# Substitutions in a minibinder for ribosomal protein S18-alanine N-acetyltransferase

The target is ribosomal protein S18-alanine N-acetyltransferase from Alphaproteobacteria.

Target sequence: MASRQSPWDVHALGPVDIREGDLTDLSAVMEVMECAFPKTYGEGWNYHQCRSMLSMPSAKLLIATRQDNICGFVISRQAADEEELLMIAVSPNSQGHGIGYLLLEHMLKAARTAQVAFVFLEMRADNPAEKLYAKFGFHQIGLRKAYYTGPDMEKFDAVTYKAVLTI

Starting binder sequence: DDDEDEELFRSFIRFLQEFARGYLEDRRDDDDDDDDDDARAREFVRLFRRYQSELRRVYRNGRSAREMNRVITRFLRAIRRNFGPQAAI

The predicted pose of the binder on its target:
């Protein structure tokens, strides 16, 4: 039984396990991808795009499961002493219960073991995940105005975050 | 070392081509015609071709794994700039 953490009890709906994934998890990853990124504008990666990302050299996949059902994932890529978080998603029914925290915690632990010095990510400026990233020492290092184009109308600012991992 | 760099190059070319194929196939499944979809697809093809060409140039010109990884990182960032967000938690 895991200890309680943070303001979320991540195990409130049952124990959550984090494990490394690979291409055999592609269908499960796509289940989360499709519900977490609505199809209103073709957001998210389709099956072939996700497969190509997972096949890339130095790509990494972590899978969150509850009772053997996927509830979230993170995909990242390591290059030299840097790692970039490419995509993180939690199923809508599981959001708000600390699964994103657990995924990030595991990703950063693996990055330290691999001697990664810097982790980067980009997101929309108004993404509420900002509070989560700040808990892990991510800080803003860049802002690009009107960087993302939404469906039909809106432009969104993008922020780049960086975490410096200690030796 | 030259063999490892060649394998990395081929892997990145395959990634670029497979990612682009996935993007373009998804657009074909929409029904018809949205002139905005066609323009976005053409812009995606230009982006893809630019980064594929840059990757080939970097490989020919002395092509360290570091420089090739840098090209791929820039491609992924450009994709996010033009074609969608990255997080839902």
């Amino acid at each position: 039984m895991a200890s309680r953490q943070s303001p979320w009890d991540v195990h409130a709906l049952g124990p959550v396990d984090i494990r490394e994934g690979d291409l055999t998890d592609l269908s499960a990853v796509m289940e989360v991808m499709e519900c977490a990124f609505p199809k209103t504008y073709g957001e998210g990666w389709n099956y072939h795009q996700c497969r190509s990302m997972l096949s890339m050299p130095s790509a990494k996949l972590l899978i969150a499961t509850r009772q053997d059902n996927i509830c979230g994932f993170v995909i990242s890529r390591q290059a030299a002493d840097e790692e970039e978080l490419l995509m993180i998603a939690v199923s809508p029914n599981s959001q708000g219960h600390g699964i994103g925290y657990l995924l990030l915690e595991h990703m950063l632990k693996a990055a330290r073991t691999a001697q990664v010095a810097f982790v980067f990510l980009e997101m929309r400026a108004d993404n509420p995940a900002e509070k989560l990233y700040a808990k892990f020492g991510f800080h803003q290092i860049g802002l690009r105005k009107a960087y993302y184009t939404g469906p039909d109308m809106e432009k969104f600012d993008a922020v780049t975050y960086k975490a410096v991992l200690t030796i | 070392d030259d063999d490892e760099d060649e394998e990395l190059f081929r892997s990145f070319i395959r990634f670029l081509q497979e990612f682009a194929r996935g993007y373009l196939e998804d657009r074909r499944d929409d029904d018809d015609d949205d002139d905005d979809d066609d323009a976005r697809a053409r812009e995606f093809v230009r982006l893809f071709r630019r980064y594929q060409s840059e990757l080939r140039r970097v490989y020919r010109n002395g092509r360290s794994a570091r420089e090739m990884n840098r090209v791929i990182t820039r491609f992924l960032r450009a994709i996010r700039r033009n074609f969608g967000p990255q997080a839902a938690i």

All structures and binding effects described here are computed, not measured.

1. What does N69F do to the starting design? The binder's Asn69, in helix 3, hydrogen-bonds to the target's Arg77 and rests against Ala79. The mutant is predicted to weaken binding, so the start remains the incumbent. Phe69 touches the target's Pro57, Ser58, Arg77 and Ala79, but the hydrogen bonds disappear, and the binder's Ile72 loses Arg77. Extra packing probably cannot replace the polar pairing.

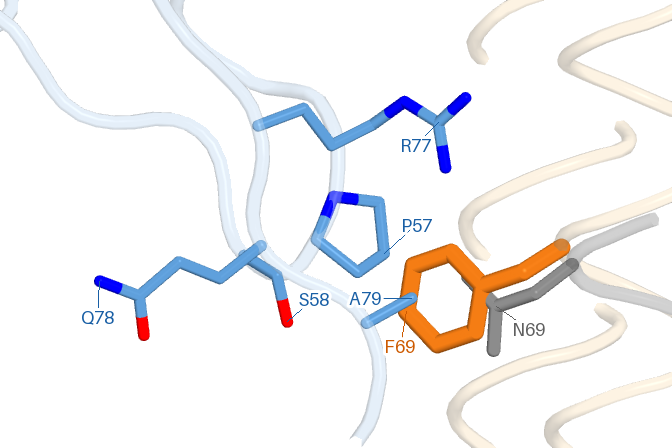
N69F is shown near the target's Pro57, Ser58, Arg77 and Ala79, with the old side chain gray, the new one orange and target residues blue. In every panel, a dashed line is a polar contact in that particular model; a bond that most other predictions lack is treated as absent in the text.

2. How do F15H and I79L fare together? The binder's Phe15, in helix 1, lies against the target's Ser52, Met53 and Met56, while Ile79 in helix 3 has no steady partner. The modelled interface deteriorates. His15 hydrogen-bonds to the backbone of the target's Ser55 but gives up Met53, and Leu79 finds no lasting contact. A polar ring may suit the methionines less well, though neither substitution is tested alone.

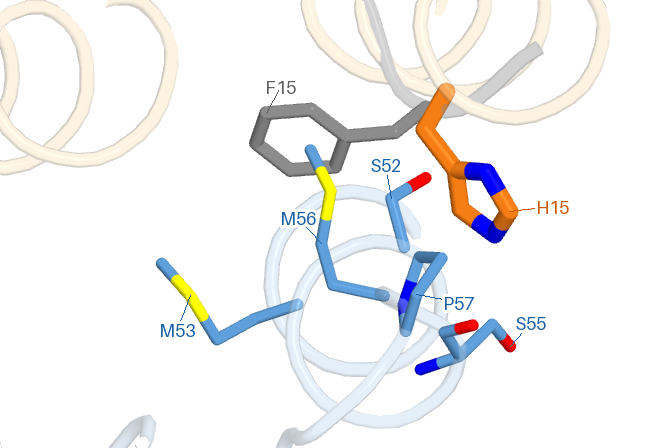
F15H is shown with the target's Ser52, Met53, Ser55 and Met56.

3. What follows from I72Q? The binder's Ile72, in helix 3, leans on the target's Arg77. This substitution is predicted to diminish binding. Gln72 keeps the contact and adds a hydrogen bond to the arginine, but the binder's Leu8 and Phe12 lose the target's Pro57 and Met56, respectively. Isoleucine may be better at holding this nonpolar cluster together.

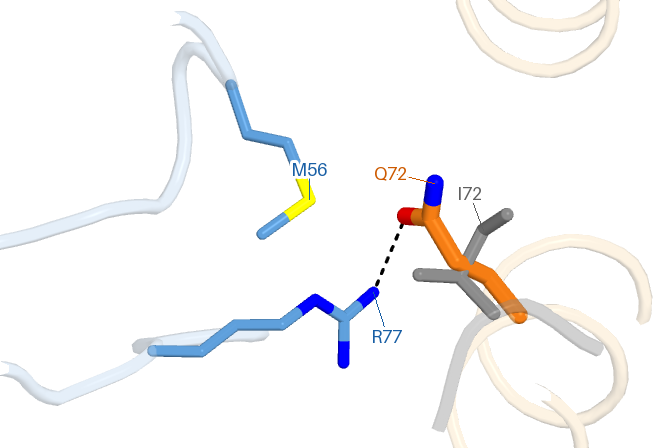
I72Q is shown with the target's Met56 and Arg77.

4. What happens when N69F is paired with A87P? The binder's Asn69 hydrogen-bonds to the target's Arg77, and Ala87, in the C-terminal loop, only grazes the target's Phe37, Ile88, Asn127 and Tyr133. The pair is predicted to weaken binding. Phe69 retains a backbone hydrogen bond to Arg77 but cannot make a side-chain one, and the binder's Ala88 loses the target's Ala36 and Phe37. N69F alone is already unfavorable, so the proline's share is unclear.

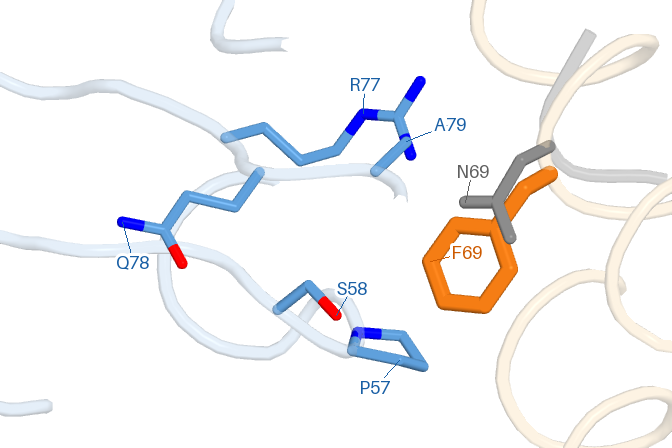
N69F is shown with the target's Pro57, Ser58, Arg77 and Ala79.

5. What is the effect of R80F? The binder's Arg80, in helix 3, forms a salt bridge with the target's Glu84. Predicted binding is essentially unchanged, and the incumbent stays. Phe80 settles against the target's Trp45, Leu86 and Glu122, while the binder's Arg77 gains a salt bridge to the target's Glu82. These gains plausibly offset the lost charge pair.

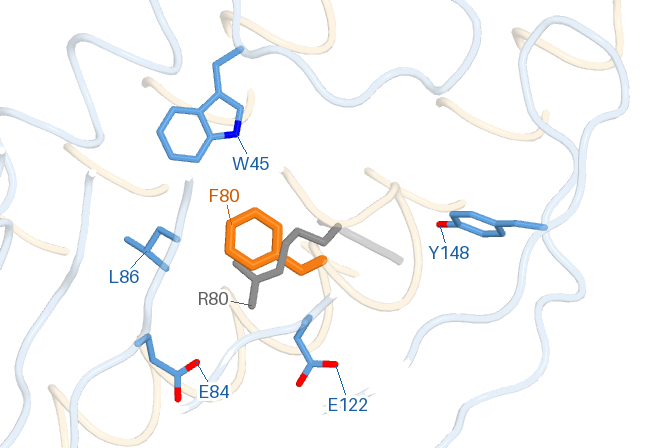
R80F is shown with the target's Trp45, Glu84, Leu86 and Glu122.

6. How does the binder respond to E18P with A88S? Its Glu18, in helix 1, just brushes the target's Ser52. Its loop residue Ala88 touches the target's Ala36 and Phe37 and pairs backbones with Ile88 and Val90. The modelled interface deteriorates sharply. Ser88 keeps those contacts and adds hydrogen bonds to the target's Ala36 backbone and Gln95, but the binder's Leu8 and Phe12 lose Pro57 and Met56, respectively. Proline distorting helix 1 is a likely cause, although the substitutions are not separated.

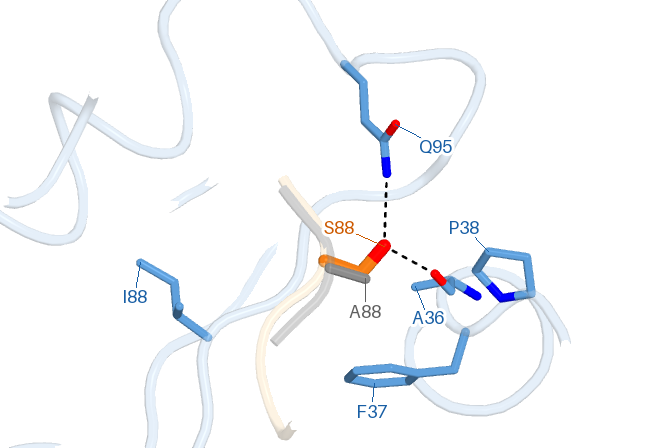
A88S is shown with the target's Ala36, Phe37, Ile88 and Gln95.

7. What does I89Y change? Ile89, the binder's C-terminal residue, nestles among the target's Ile88, Val90, Ala129 and Leu132. Tyrosine here is predicted to diminish binding. It hydrogen-bonds to the backbone of the target's Pro128 but loses Ile88 and Val90, and the binder shifts position. The pocket seems to suit a compact aliphatic group better than a long polar ring.

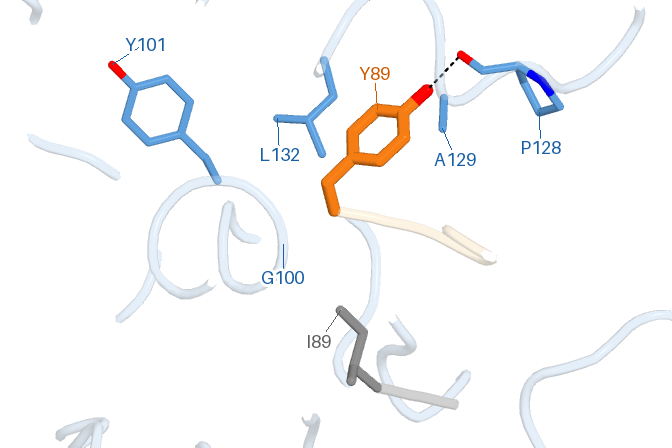
I89Y is shown with the target's Pro128, Ala129 and Leu132, with the old binder overlaid on the new pose.

8. What comes of combining R40M and R77N? The binder's Arg40, in helix 2, skims the target's Tyr41. The binder's Arg77, in helix 3, forms a salt bridge with the target's Glu84, touches Glu122 and makes a backbone hydrogen bond to Tyr147. The mutant is predicted to weaken binding. Met40 has no steady contact, and Asn77 hardly reaches the former partners. Losing a long, positive side chain beside the glutamates probably matters, but its effect is not isolated.

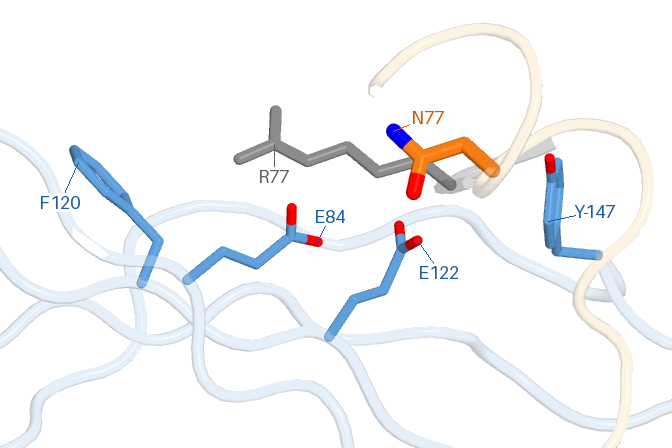
R77N is shown with the target's Glu84, Glu122 and Tyr147.

9. How does R81M fare? The binder's Arg81, in helix 3, rests on the target's Tyr147. The substitution is predicted to boost binding, and this mutant becomes the incumbent. Met81 fits against the target's Glu122, Met123, Tyr148 and Ala158. The neighboring Arg80 now reaches the target's Trp45 and hydrogen-bonds to the Glu122 backbone. A flexible, uncharged side chain is probably easier to bury here, letting the helix seat more closely.

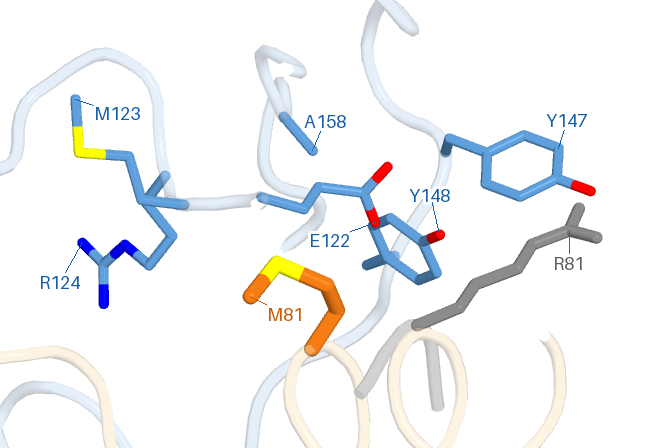
R81M is shown with the target's Glu122, Met123, Tyr147, Tyr148 and Ala158.

10. What does F12E do to the incumbent carrying Met81? The binder's Phe12, in helix 1, sits against the target's Pro57. The modelled interface deteriorates. Glu12 forms a salt bridge with the target's Arg77, but both it and the binder's Leu8 are out of contact with Pro57. The charge pair apparently does not repay the lost nonpolar cover.

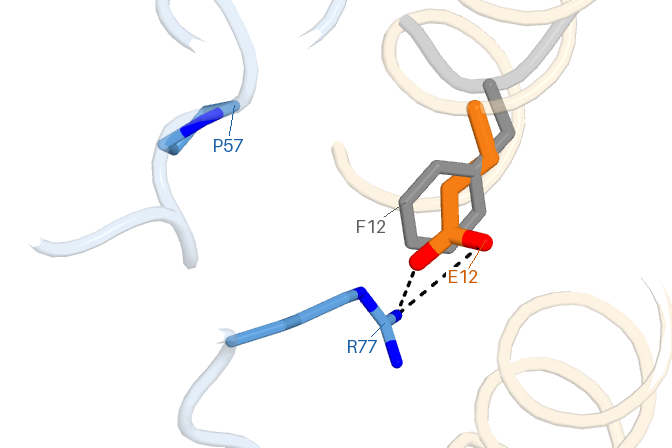
F12E is shown with the target's Pro57 and Arg77.

11. What is the result of F83S? The binder's Phe83, at the end of helix 3, only lightly touches the target's Glu43 and Trp45. The mutant is predicted to weaken binding greatly. The binder shifts, and its Phe19, Leu76 and Arg77 lose packing against the target's Trp45, Leu86 and Glu84, respectively. The ring's own contacts do not explain so large an effect; it may brace the binder's fold or orient its loop.

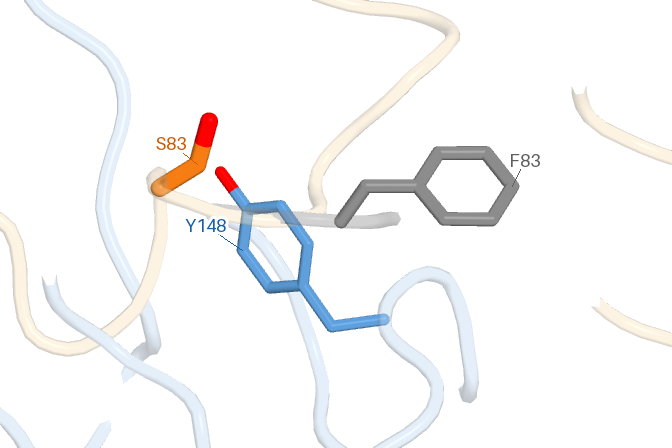
F83S is shown near the target's Tyr148, with the old binder overlaid on the new pose.

12. How does N69F behave alongside Met81? In this incumbent, the binder's Asn69 still hydrogen-bonds to the target's Arg77 and touches Ala79. The substitution is predicted to diminish binding severely. Phe69 contacts the target's Ser58 and Ala79 but leaves Arg77, as does the binder's Ile72, and the binder's Leu76 loses Leu86. The asparagine likely helps hold helix 3 in register.

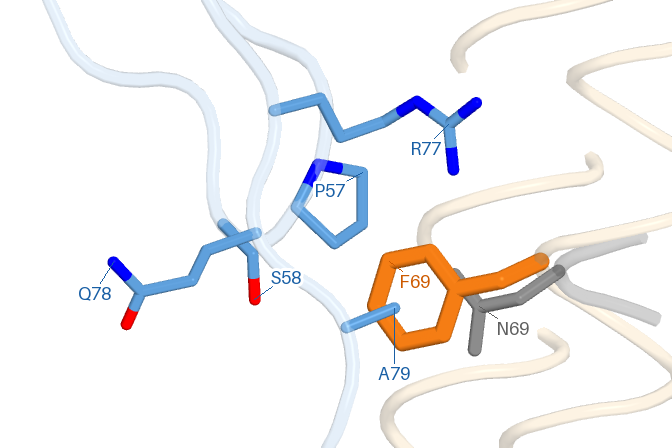
N69F is shown with the target's Ser58, Arg77 and Ala79.

13. What happens with P85G? The binder's Pro85, in the C-terminal loop, lies against the target's Phe37, Gly44, Trp45 and Met87. The modelled interface deteriorates. Gly85 makes only glancing contacts, and the binder's Arg80, Met81 and Asn82 lose the target's Trp45, Met123 and Tyr148, respectively. In this setting, nothing appears to make up for the ring's packing and stiffness.

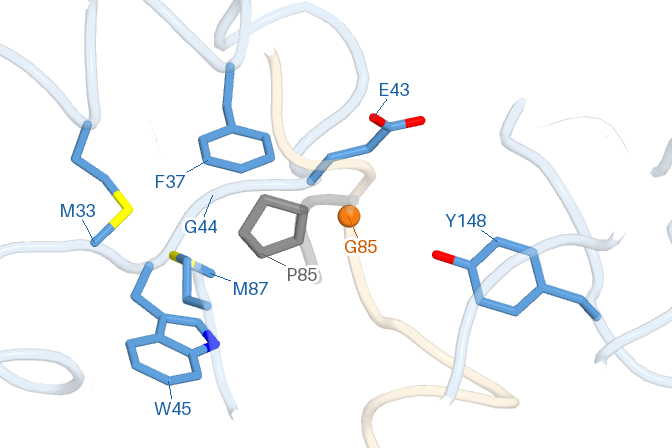
P85G is shown with the target's Phe37, Gly44, Trp45, Met87 and Tyr148.

14. How do G22A and A88T act together? The binder's Gly22, in helix 1, makes a backbone hydrogen bond to the target's Asn46. Its Ala88 touches the target's Phe37 and pairs backbones with Ile88 and Val90. The pair is predicted to strengthen binding, and both substitutions join Met81 in the new incumbent. Ala22 keeps its bond and adds packing on the target's His48 and Gln49, and the binder's Ile79 reaches Trp45. Thr88 loses the backbone pairing and scarcely meets the target. Alanine's added contact and preference for helices offer a plausible explanation, but neither substitution can be credited alone.

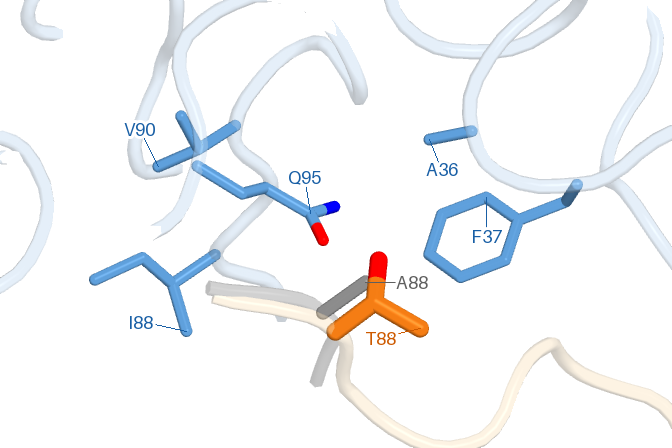
A88T is shown with the target's Phe37, Ile88, Val90 and Gln95.

15. What does P85G do with Ala22 and Thr88 present? The binder's Pro85 now touches the target's Phe37, Trp45 and Met87. Predicted binding holds about level, so the incumbent keeps its proline. Gly85 again makes little contact, but the binder's Gly84 pairs backbones with the target's Gly44, and its Gln86 hydrogen-bonds to Asn127 and the Arg124 backbone. These bonds may supply the compensation missing in mutant 13.

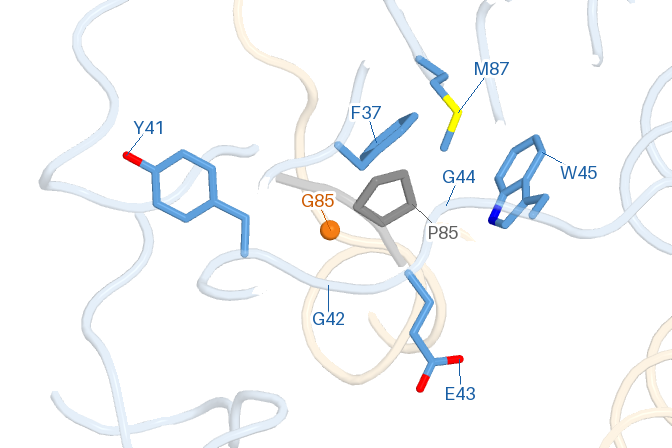
P85G is shown with the target's Phe37, Gly44, Trp45 and Met87.

The best design overall is mutant 14, which carries G22A, R81M and A88T. Its interface is modelled with confidence, and it is predicted to bind far better than the start.

Final binder sequence: DDDEDEELFRSFIRFLQEFARAYLEDRRDDDDDDDDDDARAREFVRLFRRYQSELRRVYRNGRSAREMNRVITRFLRAIRMNFGPQATI

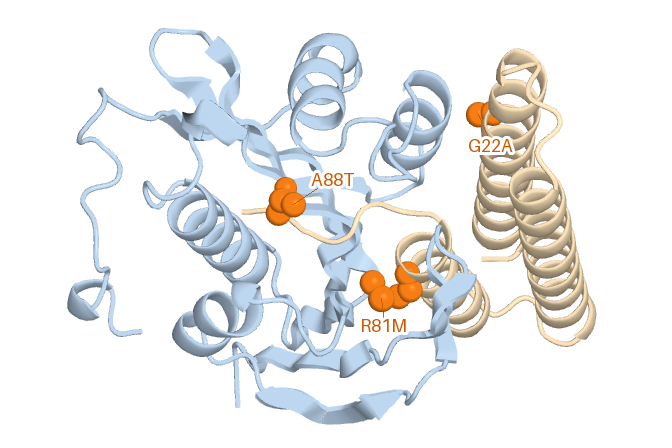
The final complex is shown with the target pale blue, the binder pale orange and side chains that differ from the start as orange spheres.

For this target, the predictions favor nonpolar cover from helix 1, with the binder's Leu8 and Phe12 on the target's Pro57, and its Phe15 and Phe19 on the patch around Met53. Alanine at binder position 22 is favored, at least together with Thr88.

Along the binder's helix 3, they favor hydrogen-bonding Asn69 and aliphatic Ile72 beside the target's Arg77, and uncharged Met81 against Met123 and Tyr148. The binder's Arg77 appears worth keeping for the target's Glu84, while position 80 accepts arginine or phenylalanine. Phe83 matters despite little direct contact. In the binder's loop, Ile89 suits the pocket by the target's Ala129 and Leu132, and the value of Pro85 depends on the surrounding sequence.

The predictions discourage phenylalanine at binder position 69, tyrosine at 89, serine at 83 and, less certainly, proline within helix 1. They also discourage trading nonpolar packing for a new hydrogen bond or salt bridge, as at positions 12 and 72.